Recognition of methionine sulfoxide reductase MsrB by a minibinder

The surface that this 70-residue minibinder covered on peptide methionine sulfoxide reductase MsrB consisted mostly of loops, with several strand residues alongside. It offered an exposed phenylalanine, a largely nonpolar patch around a tryptophan and a cysteine, and scattered charges. All structures and effects on binding described here came from computation, not experiment.

Target sequence: MQKVVKSNDEWRKALTPEQYEITRQKGTERPFSGKYYDWKEKGIYRCVGCGNPLFSSKTKYDSGSGWPSYYAPYSEESVSEASDNSHDMVRTEVMCQRCGAHLGHVFKDGPPPTGLRYCINSLALQFASANDKESG

Starting binder sequence: QELGRELSKSELLEYEGKYREKFKDEKVRKRFRKFFLRFLSSAKKRDPDAPFTVKSVKKAIKYFEKKIKQ

Predicted complex (target, then binder):
Amino acid sequence: MQKVVKSNDEWRKALTPEQYEITRQKGTERPFSGKYYDWKEKGIYRCVGCGNPLFSSKTKYDSGSGWPSYYAPYSEESVSEASDNSHDMVRTEVMCQRCGAHLGHVFKDGPPPTGLRYCINSLALQFASANDKESG
Amino acid sequence: QELGRELSKSELLEYEGKYREKFKDEKVRKRFRKFFLRFLSSAKKRDPDAPFTVKSVKKAIKYFEKKIKQ
């Protein structure tokens, strides 16, 4: 997989200020504020910065947390993980594997089959409908 | 503004109690309590420095109300 590398200025040009804050400055959107926490459409959630497929609607579930939640990534090329010891907490940061965008965190309180909860900022995602992609 | 007012832990529990009592069905009341505690826990895990505001609590409650109508 070919990585996407841009300067901070290039990212600021490509993203809205809110998207930049989330994906390049490791921000967290407020709960129940984003576009996708209650989104039900079938399709693929791509990285807002680089288009990398990150999550499928097939793994999305209603966690009640206020953020879109998934029990697995789209593929082995979707995300990377790193330890996050900020705020005197031990959390696992989730990033886009292609461009390094901060996406959110993964927790071990999720449902079967994985037991994982990928808790993701809507502002890091761009939804692509299955109908739009499969039209023809 | 009033929507941006930050809520203490005791105020959050008071909001939970007030809204829970508005539901007549005991099963819905139990579901609301469980939901609200999960909302508080999840938000703290994601952003421990961010305060809870009246706006954020109202958004969570509105989400719950939509879910029980489905």

The binder's second helix laid F35 and F39 against target F32 and placed R46 against target T28, W67, F107 and C119. The following loop reached target R30, H87 and M89, and the third helix surrounded target F32 further with K59, A60 and Y63.

The first round made S56→D in the third helix, and the variant was predicted to bind far more tightly than the starting design. Serine had only grazed target R30, whereas aspartate formed a salt bridge with it. Binder D47 also gained a bridge to R30, and binder Y63 settled against target G64. Pairing the arginine with carboxylates probably explained the gain. This variant became the baseline, the design on which further substitutions were made.

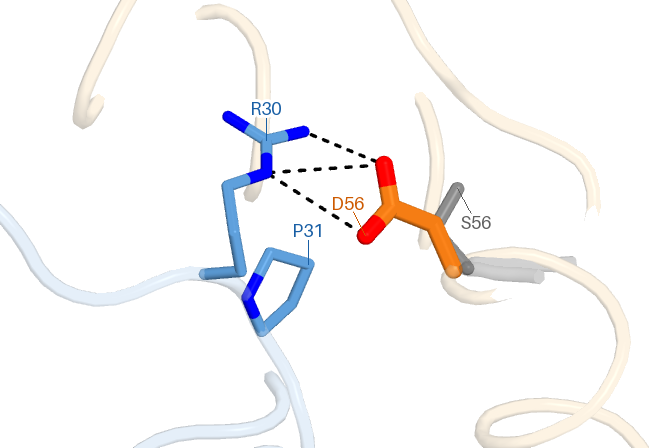
S56→D is shown beside target R30 and P31, with the old side chain gray, the new one orange and target residues blue. In every panel, a dashed line is a polar contact in that particular model; the text follows the consensus of the predictions, so the two can differ.

The binder with D56→L/K66→G, both in the third helix, was predicted to underperform the baseline by a wide margin. The old side chains had formed salt bridges with target R30 and D38, respectively, which neither replacement could do. The variant could not be placed reliably on the target, and the two effects could not be separated.

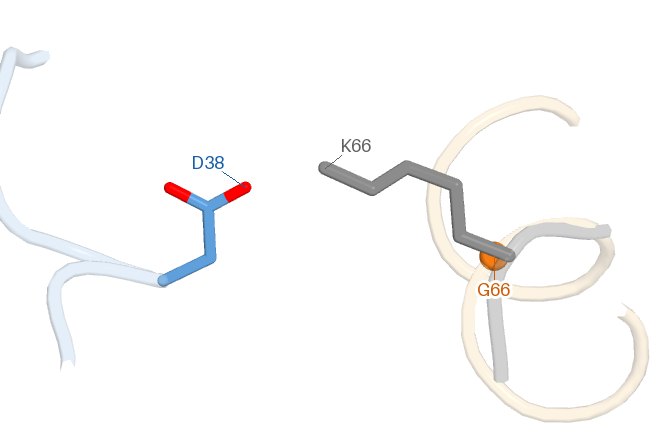
K66→G is shown on the baseline's pose, near target D38.

Carrying D56→M/K67→R in the same helix, the binder was expected to be much weaker than the baseline. Binder K67 had paired with target D62 while lying near target K40. Arginine kept that positive charge, but methionine removed the negative one facing target R30. This made position 56 the likelier cause, though no dependable model of the complex emerged to support the inference.

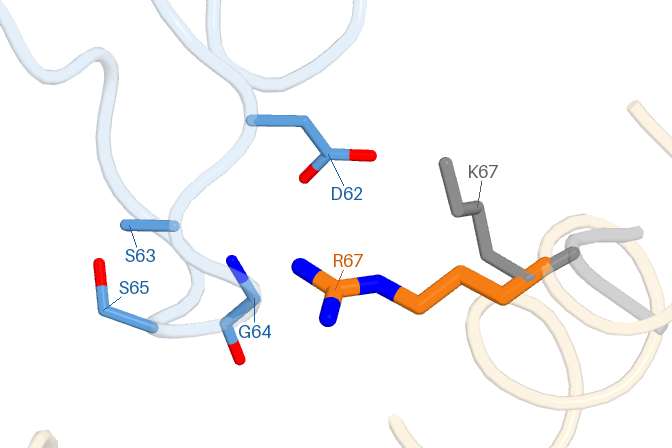
K67→R is shown on the baseline's pose, near target D62, S63, G64 and S65.

Also within the third helix, K59→R increased the predicted affinity. Lysine had rested on target F32, and arginine kept that contact while extending to target S33. Its broad, flat guanidinium group may have covered this loop more fully. The substitution joined S56→D in the baseline.

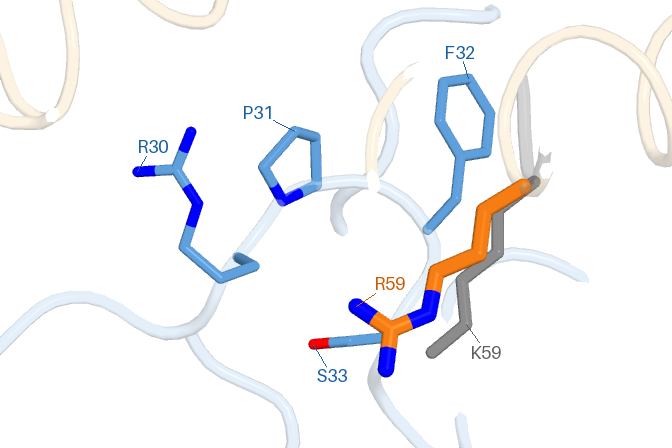
K59→R is shown with target R30, P31, F32 and S33.

With P48→D in the loop between the second and third helices, modelled binding was far weaker than the baseline's. Proline had lain against target H87 and M89, while the variant had no trustworthy bound arrangement. Aspartate plausibly both loosened the loop and put a charge where a nonpolar ring had fitted.

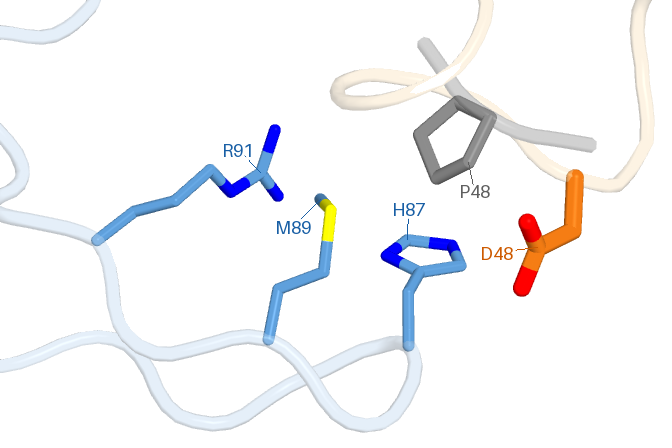
P48→D is shown on the baseline's pose, near target H87, M89 and R91.

The binder with D56→Y fell far short of the baseline in predicted binding. Tyrosine lay against target R30 and hydrogen-bonded to it, but could not preserve the salt bridge. Binder D47 lost its own bridge to R30, and binder R59 lost contact with target S33. Touching the arginine was apparently no substitute for complementing its charge.

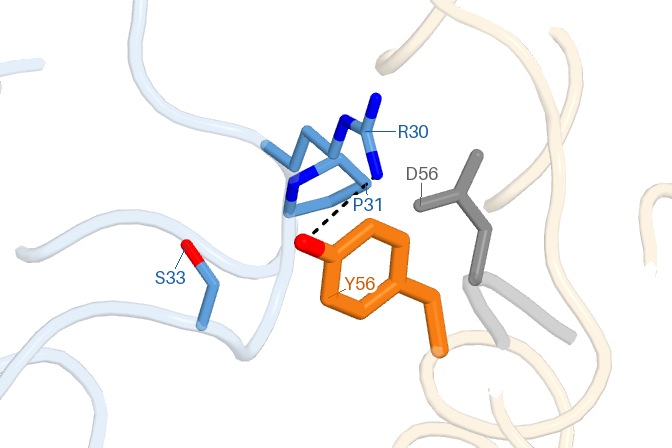
D56→Y is shown with target R30, P31 and S33.

Carrying the loop substitutions P51→K/F52→Q, the binder was expected to bind much more weakly than the baseline. Both original residues had only brushed target R30, and the variant's placement was uncertain, so contacts explained little. The pair may have shaped the loop, or the new lysine may have repelled R30.

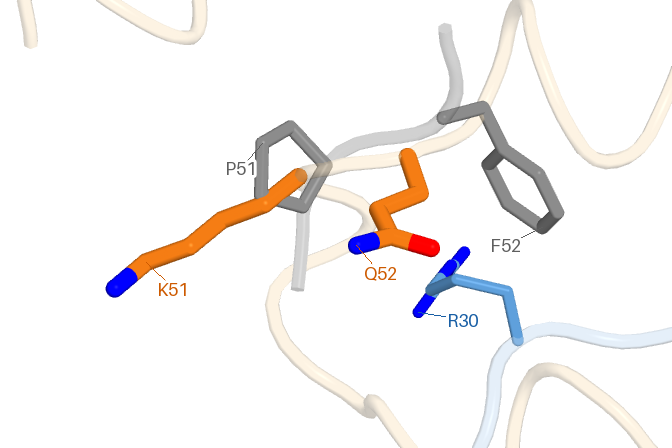
P51→K/F52→Q is shown on the baseline's pose, near target R30.

In the third helix, R59→Y decreased the computed affinity. Tyrosine touched target F32 and S33 just as arginine had, so the contacts did not account for the decline. Arginine's flexibility or hydrogen-bond donors may have suited the site better than a rigid ring.

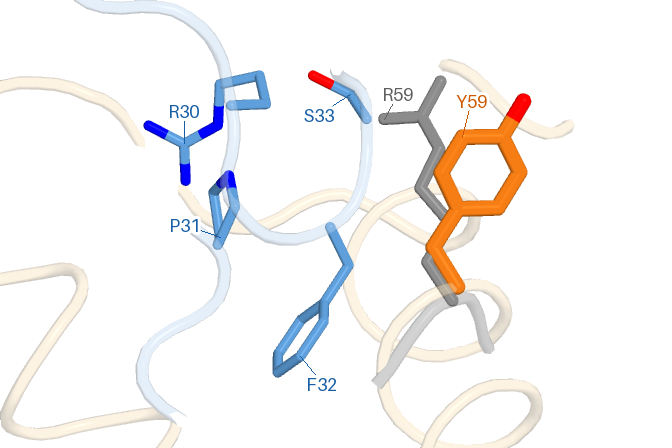
R59→Y is shown with target R30, P31, F32 and S33.

The next round made F35→M in the second helix, and predicted binding was weaker than the baseline's. Phenylalanine had leaned on target F32, whereas methionine found no lasting partner. Binder D47 and Y63 lost their packing against target T28 and G64, respectively, and new contacts from binder A43, P51 and D56 did not compensate. The meeting of two aromatic rings seemed to matter.

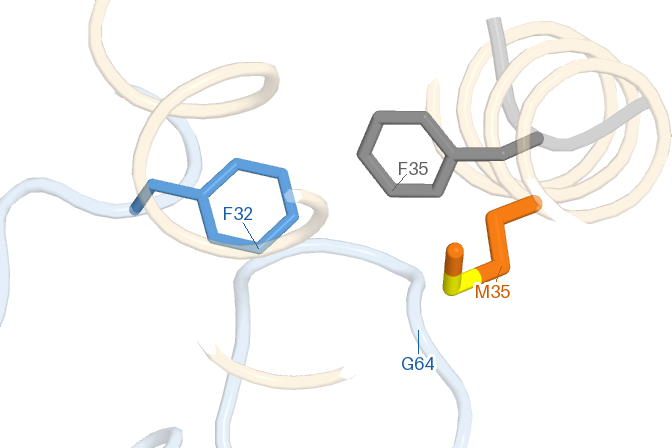
F35→M is shown with target F32 and G64.

The binder with A43→G, also in the second helix, was predicted to trail the baseline by a large margin. Alanine had made only glancing contact with target P31 and W67, and the variant could not be positioned with confidence. Glycine may have destabilized the helix, a cost that such light contacts would not reveal.

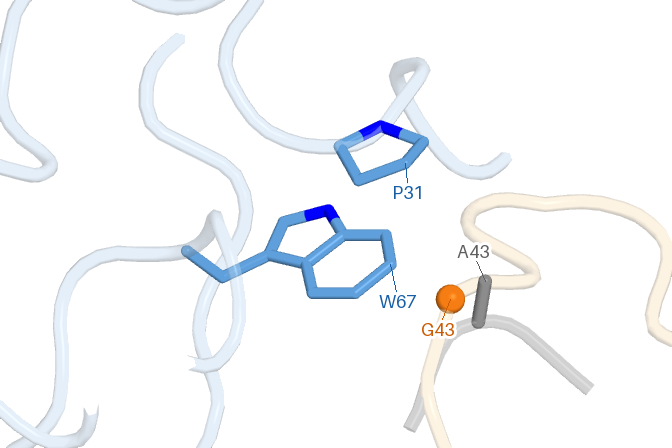
A43→G is shown on the baseline's pose, near target P31 and W67.

Carrying R59→Q, the binder was expected to be weaker than the baseline. Where arginine had pressed against target F32 and S33, glutamine merely skimmed them and P31. Since the bulky tyrosine had also fallen short, arginine's particular shape and polarity probably mattered beyond size alone.

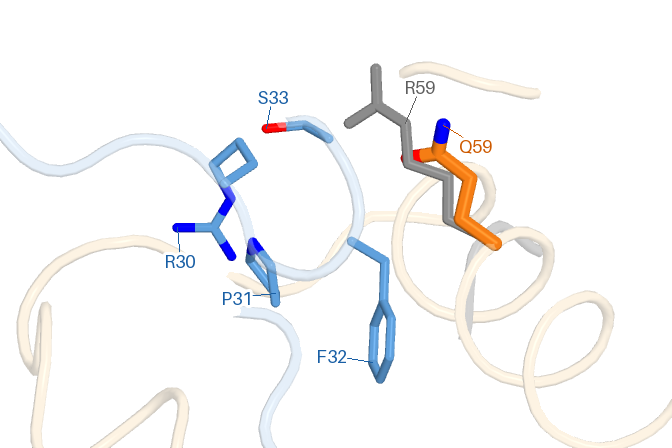
R59→Q is shown with target R30, P31, F32 and S33.

Together, Y19→T/R46→M, in the first and second helices, increased the predicted affinity. Position 19 had no persistent target contact before or after. Methionine gave up arginine's hydrogen bonds to target N121 and the C119 backbone, but retained the packing against target T28, W67, F107 and C119 and the backbone hydrogen bond to target R91.

Elsewhere, binder F35, A43 and P48 gained contacts with target G64, W67 and R91, respectively, while binder Y63 lost a hydrogen bond to target D62. Methionine may have filled this largely nonpolar patch without the cost of burying a charge, but neither substitution was tested alone. Both entered the baseline.

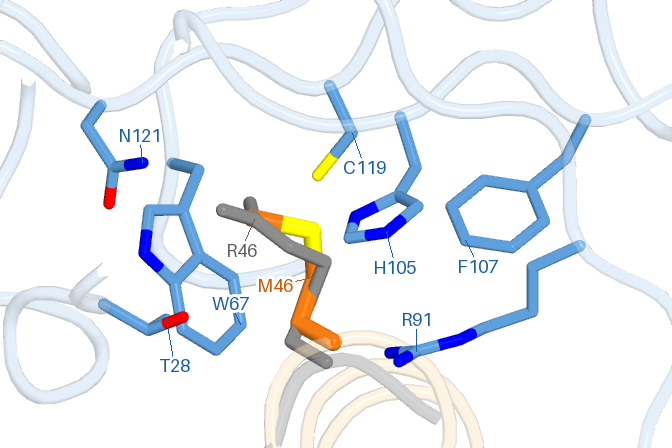
R46→M is shown with target T28, W67, R91, H105, F107, C119 and N121.

Against this new baseline, the E6→K/D56→S variant was modelled as binding more weakly. Position 6, in a loop near the binder's amino terminus, held no regular contact with the target in either form. Serine at 56 lost the salt bridge to target R30 and scarcely reached target P31, on which aspartate had rested, making it the more plausible cause.

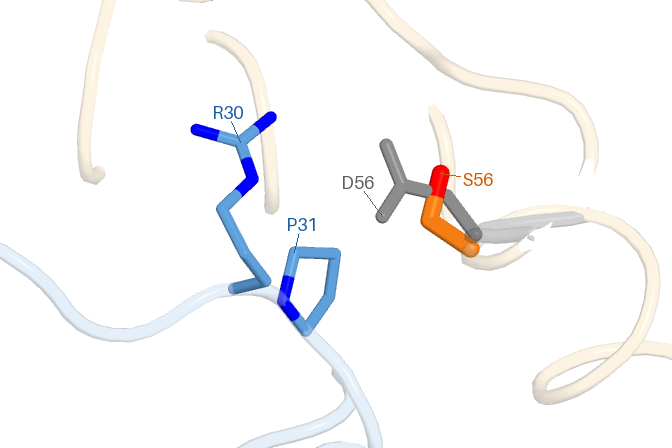
D56→S is shown with target R30 and P31.

The binder with D56→S alone was predicted to underperform the baseline too, so a decline did not require E6→K. Serine kept no stable target contact, binder D47 lost its bridge to target R30, and binder R59 lost a hydrogen bond to the target P31 backbone. The aspartate appeared to help organize its neighbors.

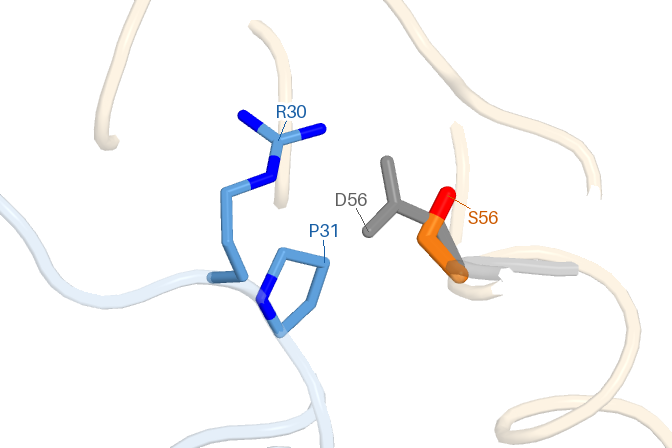
The single substitution D56→S is shown with target R30 and P31.

Carrying S42→Q in the second helix, the binder was expected to bind about as well as the baseline. Glutamine kept serine's contact with target S65 and also reached target R117. Binder K45 no longer sat near the like charge of R117, but binder Y63 lost contact with target D38. These shifts may have offset one another, and the baseline kept serine.

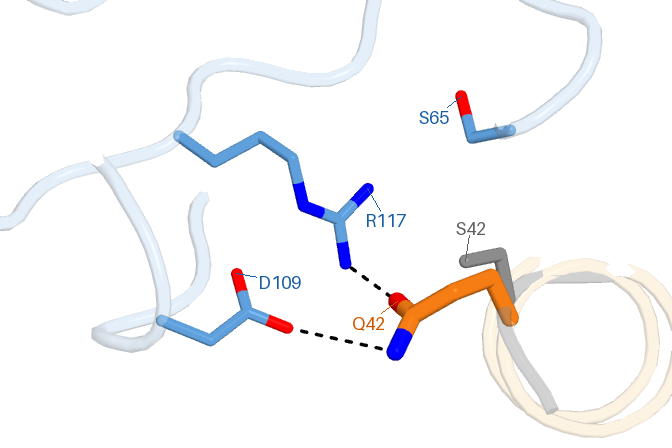
S42→Q is shown with target S65, D109 and R117.

In the same helix, F39→Y decreased the computed affinity. Both rings lay against target P31 and F32, but binder R59 lost its hydrogen bond to the P31 backbone, along with its closeness to target R30. The added hydroxyl may have disturbed this closely fitted region.

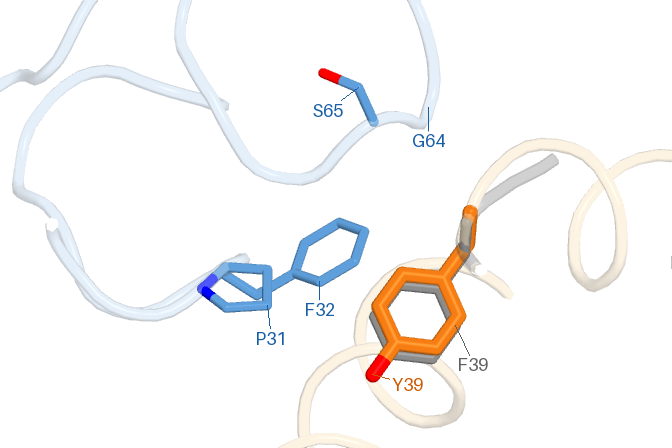
F39→Y is shown with target P31, F32, G64 and S65.

The best design overall carried Y19→T/R46→M/S56→D/K59→R. Its interface was modelled with confidence, and it was predicted to bind far more tightly than the starting design.

Final binder sequence: QELGRELSKSELLEYEGKTREKFKDEKVRKRFRKFFLRFLSSAKKMDPDAPFTVKDVKRAIKYFEKKIKQ

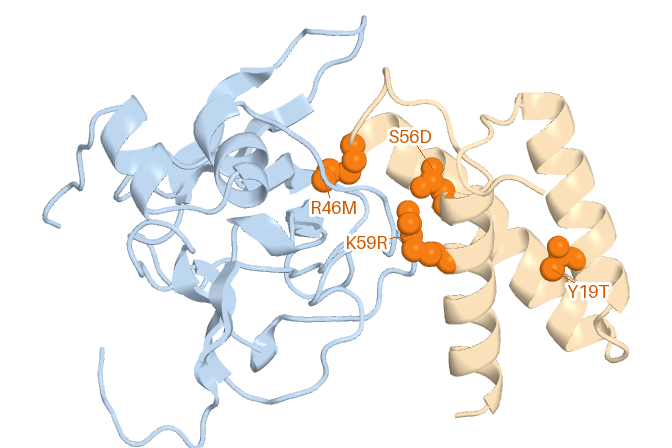
The whole final complex is shown with the target pale blue, the binder pale orange and side chains that differ from the start as orange spheres.

The predictions most clearly favored aspartate at binder position 56, joining D47 in pairing with target R30. Around target P31, F32 and S33, they preferred phenylalanine at binder positions 35 and 39 and arginine at 59, with the untested A60 and Y63 completing the cover. Against target W67, F107 and C119, they favored methionine at 46, although only in company with threonine at 19. Position 42 accepted serine or glutamine.

The predictions argued against neutral residues at binder position 56, tyrosine or glutamine at 59, methionine at 35 and tyrosine at 39. They also favored keeping binder A43, P48 and the P51 and F52 pair, which probably held the helix and loop in a shape that fitted this surface.